The target is a DUF2493 domain-containing protein from Streptomyces. The site is a helical surface with adjoining loops, and the binder is a 121-residue nanobody.

Target sequence: MRVMVTGSRKWADEAAVYDALWTVHQEHGPFELVHGDCSTGADALAHLWWSIVGQKLGCTEQRWPAAWEAHGKAAGPMRNRRMVEAGADLVLAFPLPEGSGTQMTMELARAAGIKVREVKHG

Starting nanobody: QVQLVESGGGMVQPGGSLRLSCAASGFTLRNQVMHWVRRAPGKGPEWVSTIIVRRGVTSYADSVEGRFTISRDNAKNTLYLQMNSLKPEDTALYYCAKLAITEEGVQFAYWGQGTQVTVSS

A model of the two together, with the target as the first chain:
């Protein structure tokens, strides 16, 4: 099972990310965690969860860093589109109101027929 | 304001036990992920243990697994670390910590003063 995390680089609620990932493990057992490998926000918290908890539960990790040097501001959206095109069984989304890329990734996933589970901030 | 106050450290012989406490104020532990981190002399911070407080889900560094147990008392807003079978290499200043997101990434942002654990014959 492939589980994609997408979310704001400003997402700070560690417990919300860990709880969402734990819930997926309880529902489906070991899964492959897929995310954009941002150094902050939901991606960073998902990576930390995998390092501390998920790996011991049999989960694997696939990181998709953006090619900022090659594509500048377009690198993030291009990476997100490629991640969705590669497919997933579930998207866990961590949007914030002032965010930009998370909503687009959620829409791309829905258009591709991928289930999206949005986690409320707050 | 957010505060974390560690206590329960001391000197102990190899094989001994200590129970560390971390009293939290300014926020409720119940909805948090909390960590124990240690800093040995001349070394940077080393992650020891984590608890997802609401779920009671725990994880440990390989070096302490089977010997240390993280727990909490939500009514007292307090985190604990039970340390058994202590070794000289467990000698360190122990902190409880909560993560923060910064411009530089995810970091342990809220620390107490720490409590010293010294394991020596």
């Amino acid at each position: 099972m492939r589980v994609m995390v997408t979310g704001s680089r400003k997402w700070a609620d560690e417990a919300a990310v860990y709880d969402a990932l734990w819930t997926v493990h309880q529902e489906h057992g070991p899964f492959e965690l897929v995310h954009g490998d941002c150094s902050t926000g939901a991606d960073a918290l998902a990576h930390l969860w995998w390092s501390i908890v998920g790996q011991k539960l049999g989960c694997t990790e696939q990181r998709w860093p953006a090619a900022w040097e090659a594509h500048g501001k377009a690198a993030g959206p291009m990476r997100n589109r490629r991640m969705v095109e590669a497919g997933a069984d579930l998207v866990l989304a961590f949007p914030l109101p002032e965010g930009s890329g998370t909503q687009m990734t959620m829409e791309l996933a829905r258009a591709a027929g991928i289930k999206v589970r949005e986690v409320k901030h707050g | 304001q957010v505060q974390l106050v560690e206590s329960g450290g001391g000197m102990v012989q190899p094989g001994g036990s200590l129970r560390l406490s971390c009293a939290a104020s300014g926020f409720t532990l119940r909805n948090q992920v909390m960590h124990w981190v240690r800093r040995a002399p001349g070394k940077g911070p080393e992650w020891v243990s984590t608890i997802i407080v609401r779920r009671g889900v725990t994880s440990y560094a390989d070096s302490v697994e089977g010997r240390f147990t993280i727990s909490r008392d939500n009514a007292k807003n307090t985190l604990y670390l039970q340390m058994n079978s202590l070794k000289p290499e467990d000698t360190a200043l122990y902190y409880c910590a909560k993560l923060a997101i910064t411009e530089e990434g995810v970091q342990f942002a809220y620390w107490g003063q720490g409590t010293q654990v010294t394991v020596s014959s």

All structures and effects on binding given here come from computational prediction, not from laboratory measurement. Residues are numbered sequentially along each chain, without an antibody numbering scheme. The designs form a ranked series, each carrying one binder mutation made on the running best.

How does predicted affinity change with L99->E in CDR3? It falls sharply. The leucine rests against target E14 and L48, whereas with glutamate the binder cannot be placed reliably. A negative charge beside E14 probably repels it and suits the nonpolar L48 poorly. The start remains the running best.

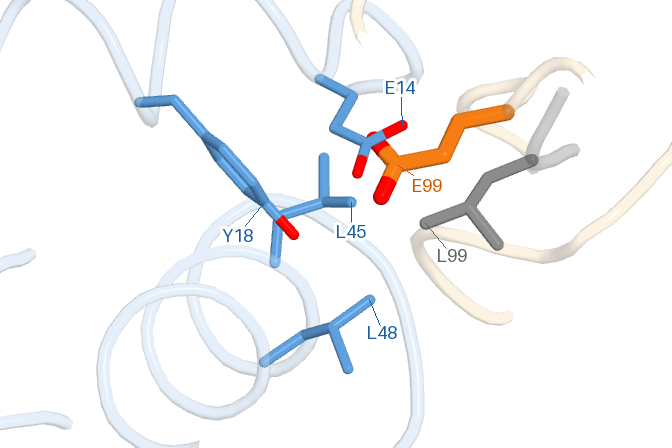
L99->E is overlaid on the earlier design's pose, with the old side chain in gray, the new one in orange, and target E14, Y18, L45 and L48 in blue. In every panel, a dashed line is a polar contact in that particular model; a bond that most other predictions lack is treated as absent in the text.

True or false: R30->S in CDR1 would favor binding? False; predicted binding is about the same. Neither the long, charged arginine nor the small serine keeps a lasting contact with the target, which may be why the exchange matters little. R30 stays.

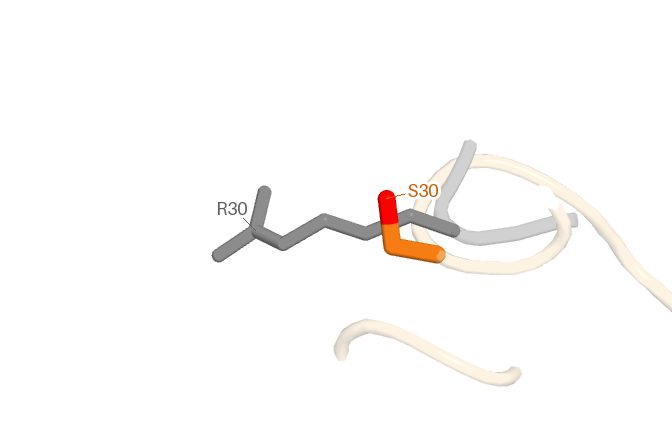
R30->S is shown with no target residue near enough to draw.

Is it true that R55->Y in CDR2 would leave binding unaffected? No, predicted binding rises greatly. Arginine forms a salt bridge with target D19, lies against W22 and hydrogen-bonds to T23. Tyrosine gives up both polar links and settles against D19 and W22, suggesting that an aromatic ring fits this patch well enough to outweigh them. Meanwhile, contact with target L48 passes from binder L99 to V106. This design becomes the running best.

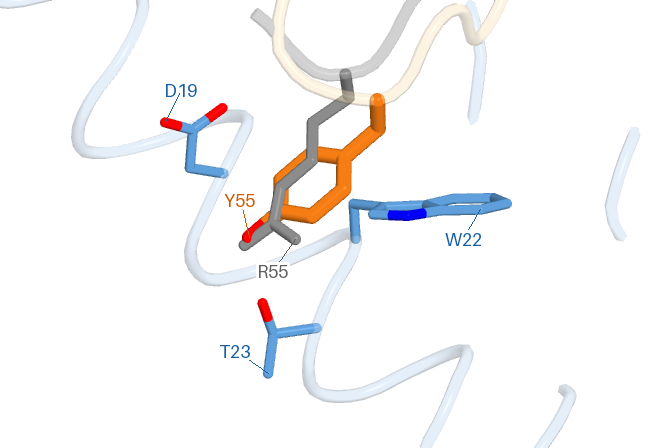
R55->Y is shown with target D19, W22 and T23.

What effect does binder I52->G in CDR2 have? A very unfavorable one: modelled binding suffers heavily. The isoleucine leans on target Y18, while glycine, lacking a side chain, holds no stable contact. Nearby contacts shift too: binder S59 loses its packing with the target's own I52 and its hydrogen bond to K56. New polar links to target D19, T23 and K56 apparently cannot replace the lost nonpolar bulk. The isoleucine is kept.

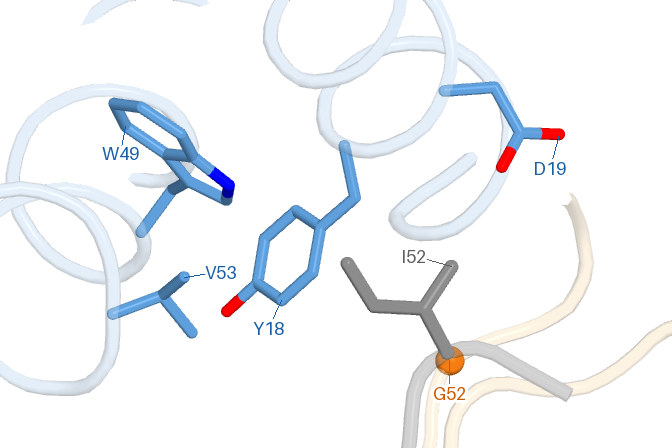
Binder I52->G is shown with target Y18, D19, W49 and V53.

How does the design with N31->W in CDR1 fare against the running best? It is predicted to fare worse. Asparagine only grazes target A15, and the much larger tryptophan does no more, so the contacts do not explain the decline. N31 stays.

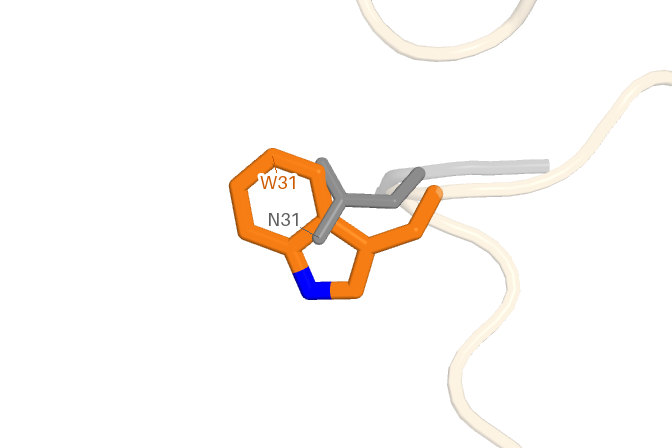
N31->W is shown without target residues, none being close enough to draw.

Does V33->S in CDR1 weaken or strengthen the association? It greatly weakens the predicted association. Valine nestles among target E14, A15 and Y18. Serine still touches Y18 and hydrogen-bonds to E14 through both backbone and side chain, but the A15 contact goes, as do the hydrogen bonds from binder H35 to target E14 and binder S59 to target K56. A snug nonpolar fit seems worth more here than new polar bonds. V33 is retained.

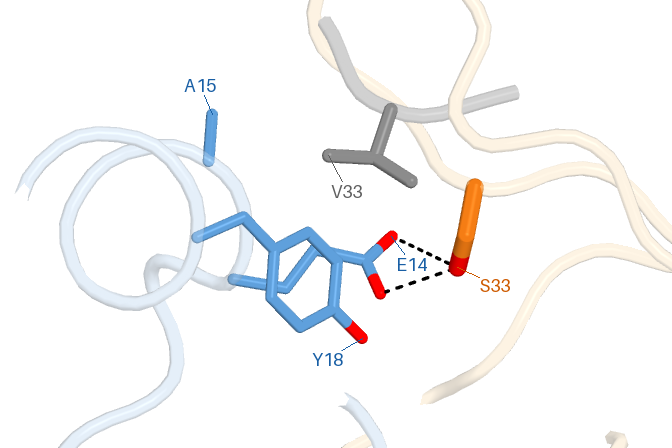
V33->S is shown with target E14, A15 and Y18.

What happens to predicted affinity with H35->K in CDR1? It drops steeply. Histidine both touches and hydrogen-bonds to target E14, while the lysine design finds no dependable binding position. Although lysine's charge complements glutamate, its long, flexible chain may be unable to reproduce the ring's geometry. The running best is unchanged.

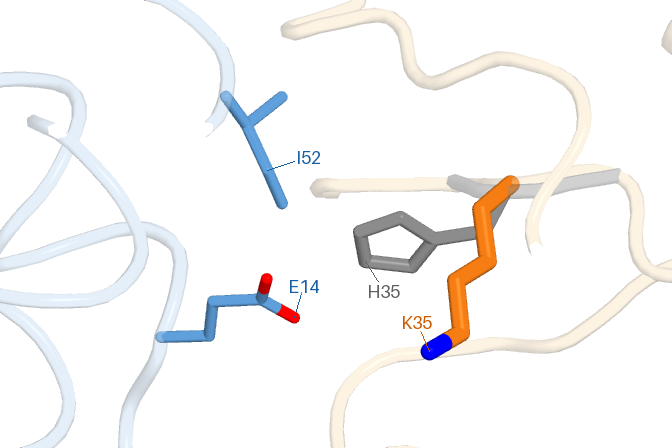
H35->K is overlaid on the earlier design's pose, with target E14 and I52.

True or false: H35->N would favor binding? False; it is predicted to disfavor binding strongly. Asparagine can donate hydrogen bonds, yet the bound arrangement again becomes uncertain. It may be too short to meet target E14 as histidine does. Together with the lysine result, this points to a need for histidine's particular shape and reach. H35 stays.

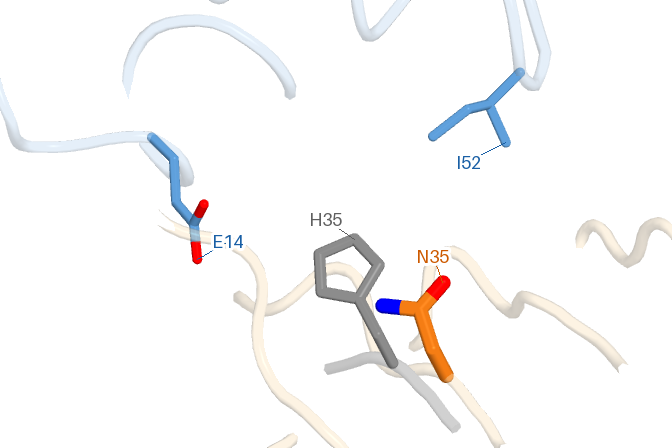
H35->N is shown with target E14 and I52.

Is it true that G105->Y in CDR3 would leave binding unaffected? No, computed binding rises. Glycine brushes target S39 and T40, and tyrosine only brushes T40, while neighboring binder V106 shifts from target L48 to T40. The ring's own contacts explain little, so the gain may come from replacing a flexible glycine and changing how the loop sits. Y105 joins Y55 in the running best.

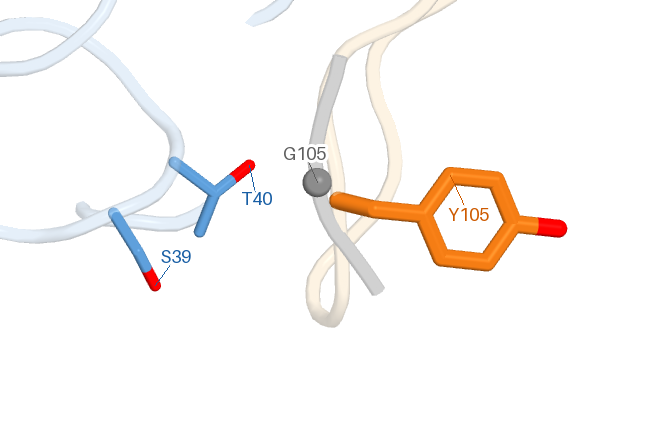
G105->Y is shown with target S39 and T40.

How would you characterize the effect of L99->V in CDR3? It is favorable: predicted binding improves. In the running best, leucine touches only target E14, whereas valine meets both E14 and L48. Further along the loop, the backbones of binder E103 and E104 gain hydrogen bonds to target R9 and S39, respectively. Binder I101 trades target L45 for K10, and E103 loses its packing and salt bridge with K10. The compact nonpolar side chain may let CDR3 seat better. V99 is carried forward.

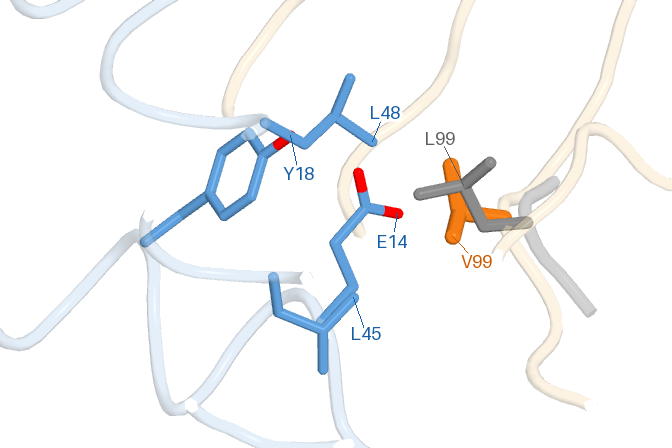
L99->V is shown with target E14, Y18, L45 and L48.

How does the design with E104->T in CDR3 compare with the running best? It fares about equally in the prediction. Both residues hydrogen-bond to target S39 through their backbone, a link that does not call for a charged side chain. E104 stays.

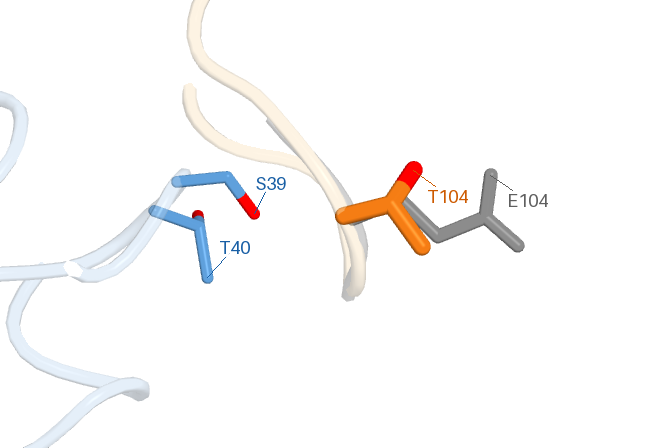
E104->T is shown with target S39 and T40.

Does E104->Q weaken or strengthen the association? It is expected to do neither to any real extent. Glutamine keeps glutamate's size without its charge, and the backbone bond to target S39 persists, again suggesting that the side chain matters little. The mutation is not adopted.

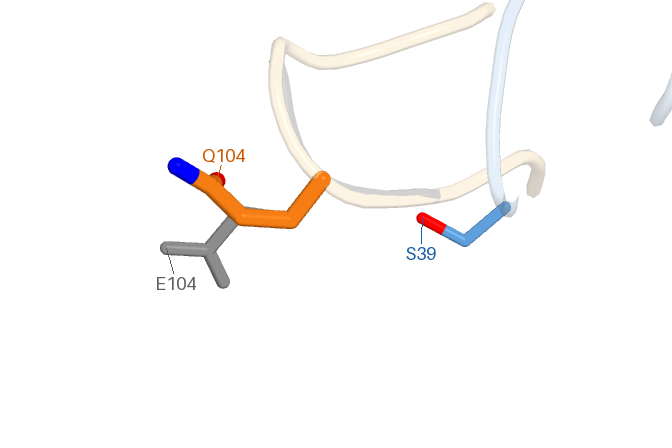
E104->Q is shown with target S39.

How does predicted affinity respond to V33->R? It falls a long way. Valine's close fit with target E14, A15 and Y18 gives way to a complex that cannot be modelled with confidence. Arginine could in principle pair with E14, but is probably too large and polar for the space. V33 remains.

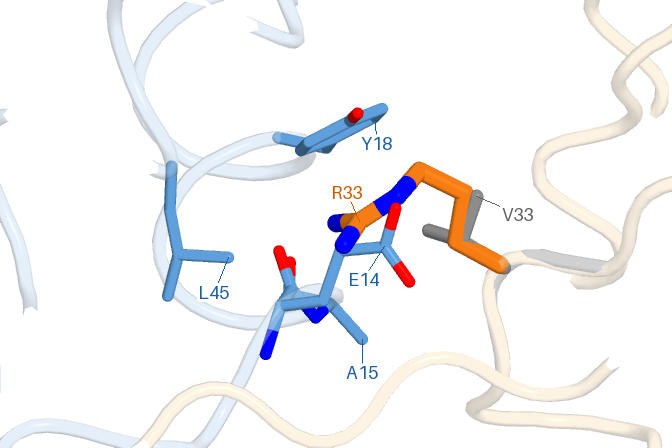
V33->R is overlaid on the earlier design's pose, with target E14, A15, Y18 and L45.

True or false: Y105->L would favor binding? False; modelled binding is essentially unaffected. In the running best, the Y105 backbone now hydrogen-bonds to target T40, and leucine preserves that bond. This supports the idea that the earlier gain reflects the replacement of glycine more than anything aromatic. Y105 stays.

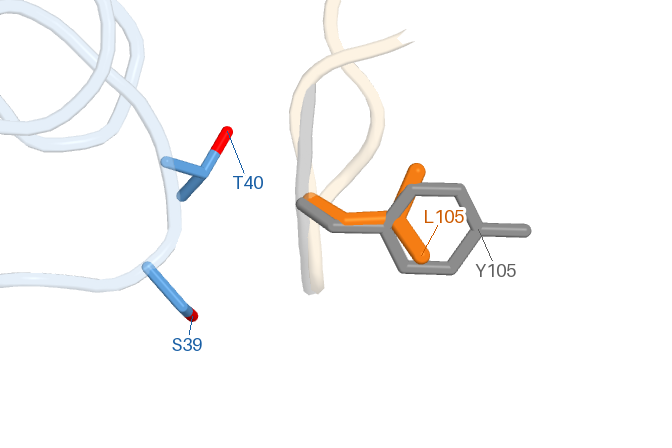
Y105->L is shown with target S39 and T40.

Is it true that the reversal Y55->R would leave binding unaffected? No, predicted binding drops. Arginine restores the salt bridge with target D19 and still lies against W22, and binder V106 gains a hydrogen bond between its backbone and that of target S39. Even so, tyrosine's broad contact with D19 and W22 appears to serve better, and Y55 is kept.

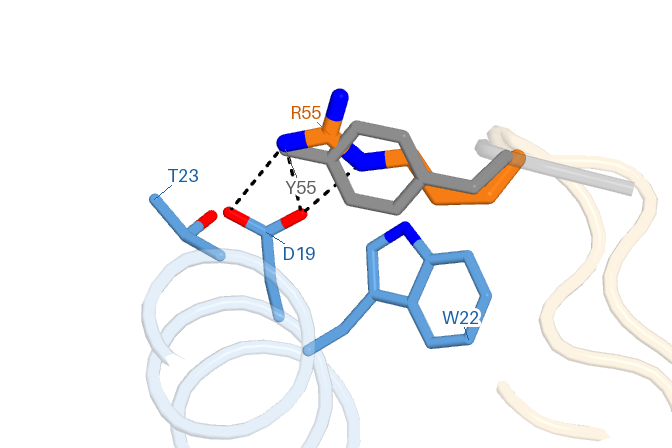
Y55->R is shown with target D19, W22 and T23.

What is the effect of Y55->D? It is strongly unfavorable: predicted binding suffers badly. Aspartate still touches target W22, but replaces the ring that rests on D19 with a nearby negative charge. Repulsion, together with a smaller packing surface, is the likely cause. Y55 stays.

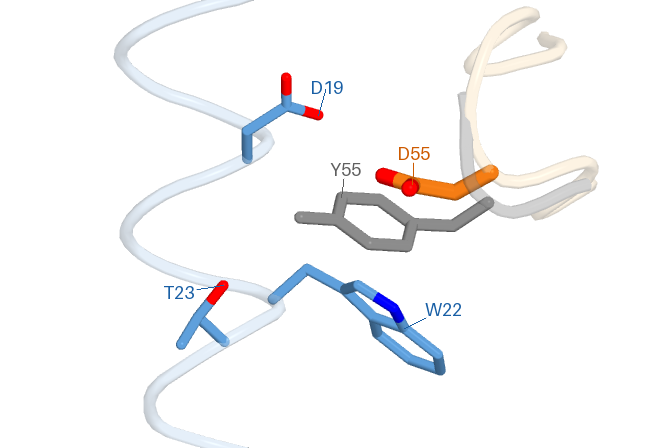
Y55->D is shown with target D19, W22 and T23.

The best design overall combines R55->Y, G105->Y and L99->V. It is predicted to bind far better than the start, and its interface is modelled with confidence.

Final nanobody: QVQLVESGGGMVQPGGSLRLSCAASGFTLRNQVMHWVRRAPGKGPEWVSTIIVRYGVTSYADSVEGRFTISRDNAKNTLYLQMNSLKPEDTALYYCAKVAITEEYVQFAYWGQGTQVTVSS

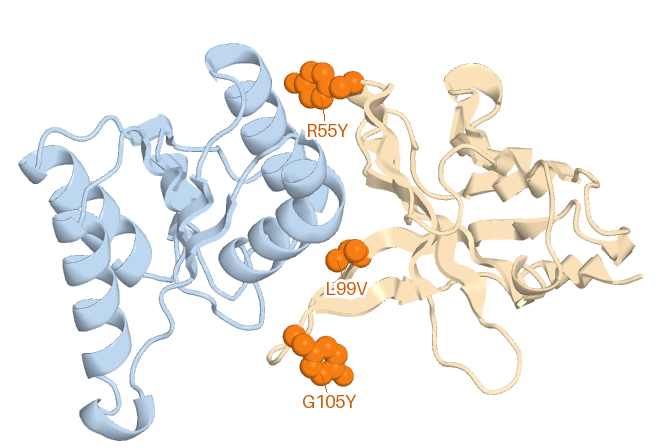
The whole final complex is shown with the target in pale blue, the binder in pale orange, and the side chains that differ from the start as orange spheres.

Against this target, the predictions favor closely fitted side chains around target E14 and Y18: valine at binder position 33, a hydrogen-bonding histidine at 35, isoleucine at 52, and valine over leucine at 99. Facing target D19 and W22, they prefer an aromatic tyrosine at binder position 55, even over a salt-bridging arginine. Binder W47, T50, R54, V57, S59, Y60 and E65 also contact the target, though their preferences are untested.

Binder residues 102 to 105 hold the target's loops through backbone hydrogen bonds, and there is more latitude where this stretch is varied. Position 104 accepts glutamate, threonine or glutamine, while 105 does better with tyrosine than glycine and about as well with leucine. Away from the contacts, position 30 tolerates serine.

The predictions argue against acidic residues at binder positions 55 and 99, which face the target's own acids, and against lysine at 35 or arginine at 33, despite the opposite charge nearby. They also disfavor serine at 33, asparagine at 35, tryptophan at 31, and removing the side chain at 52.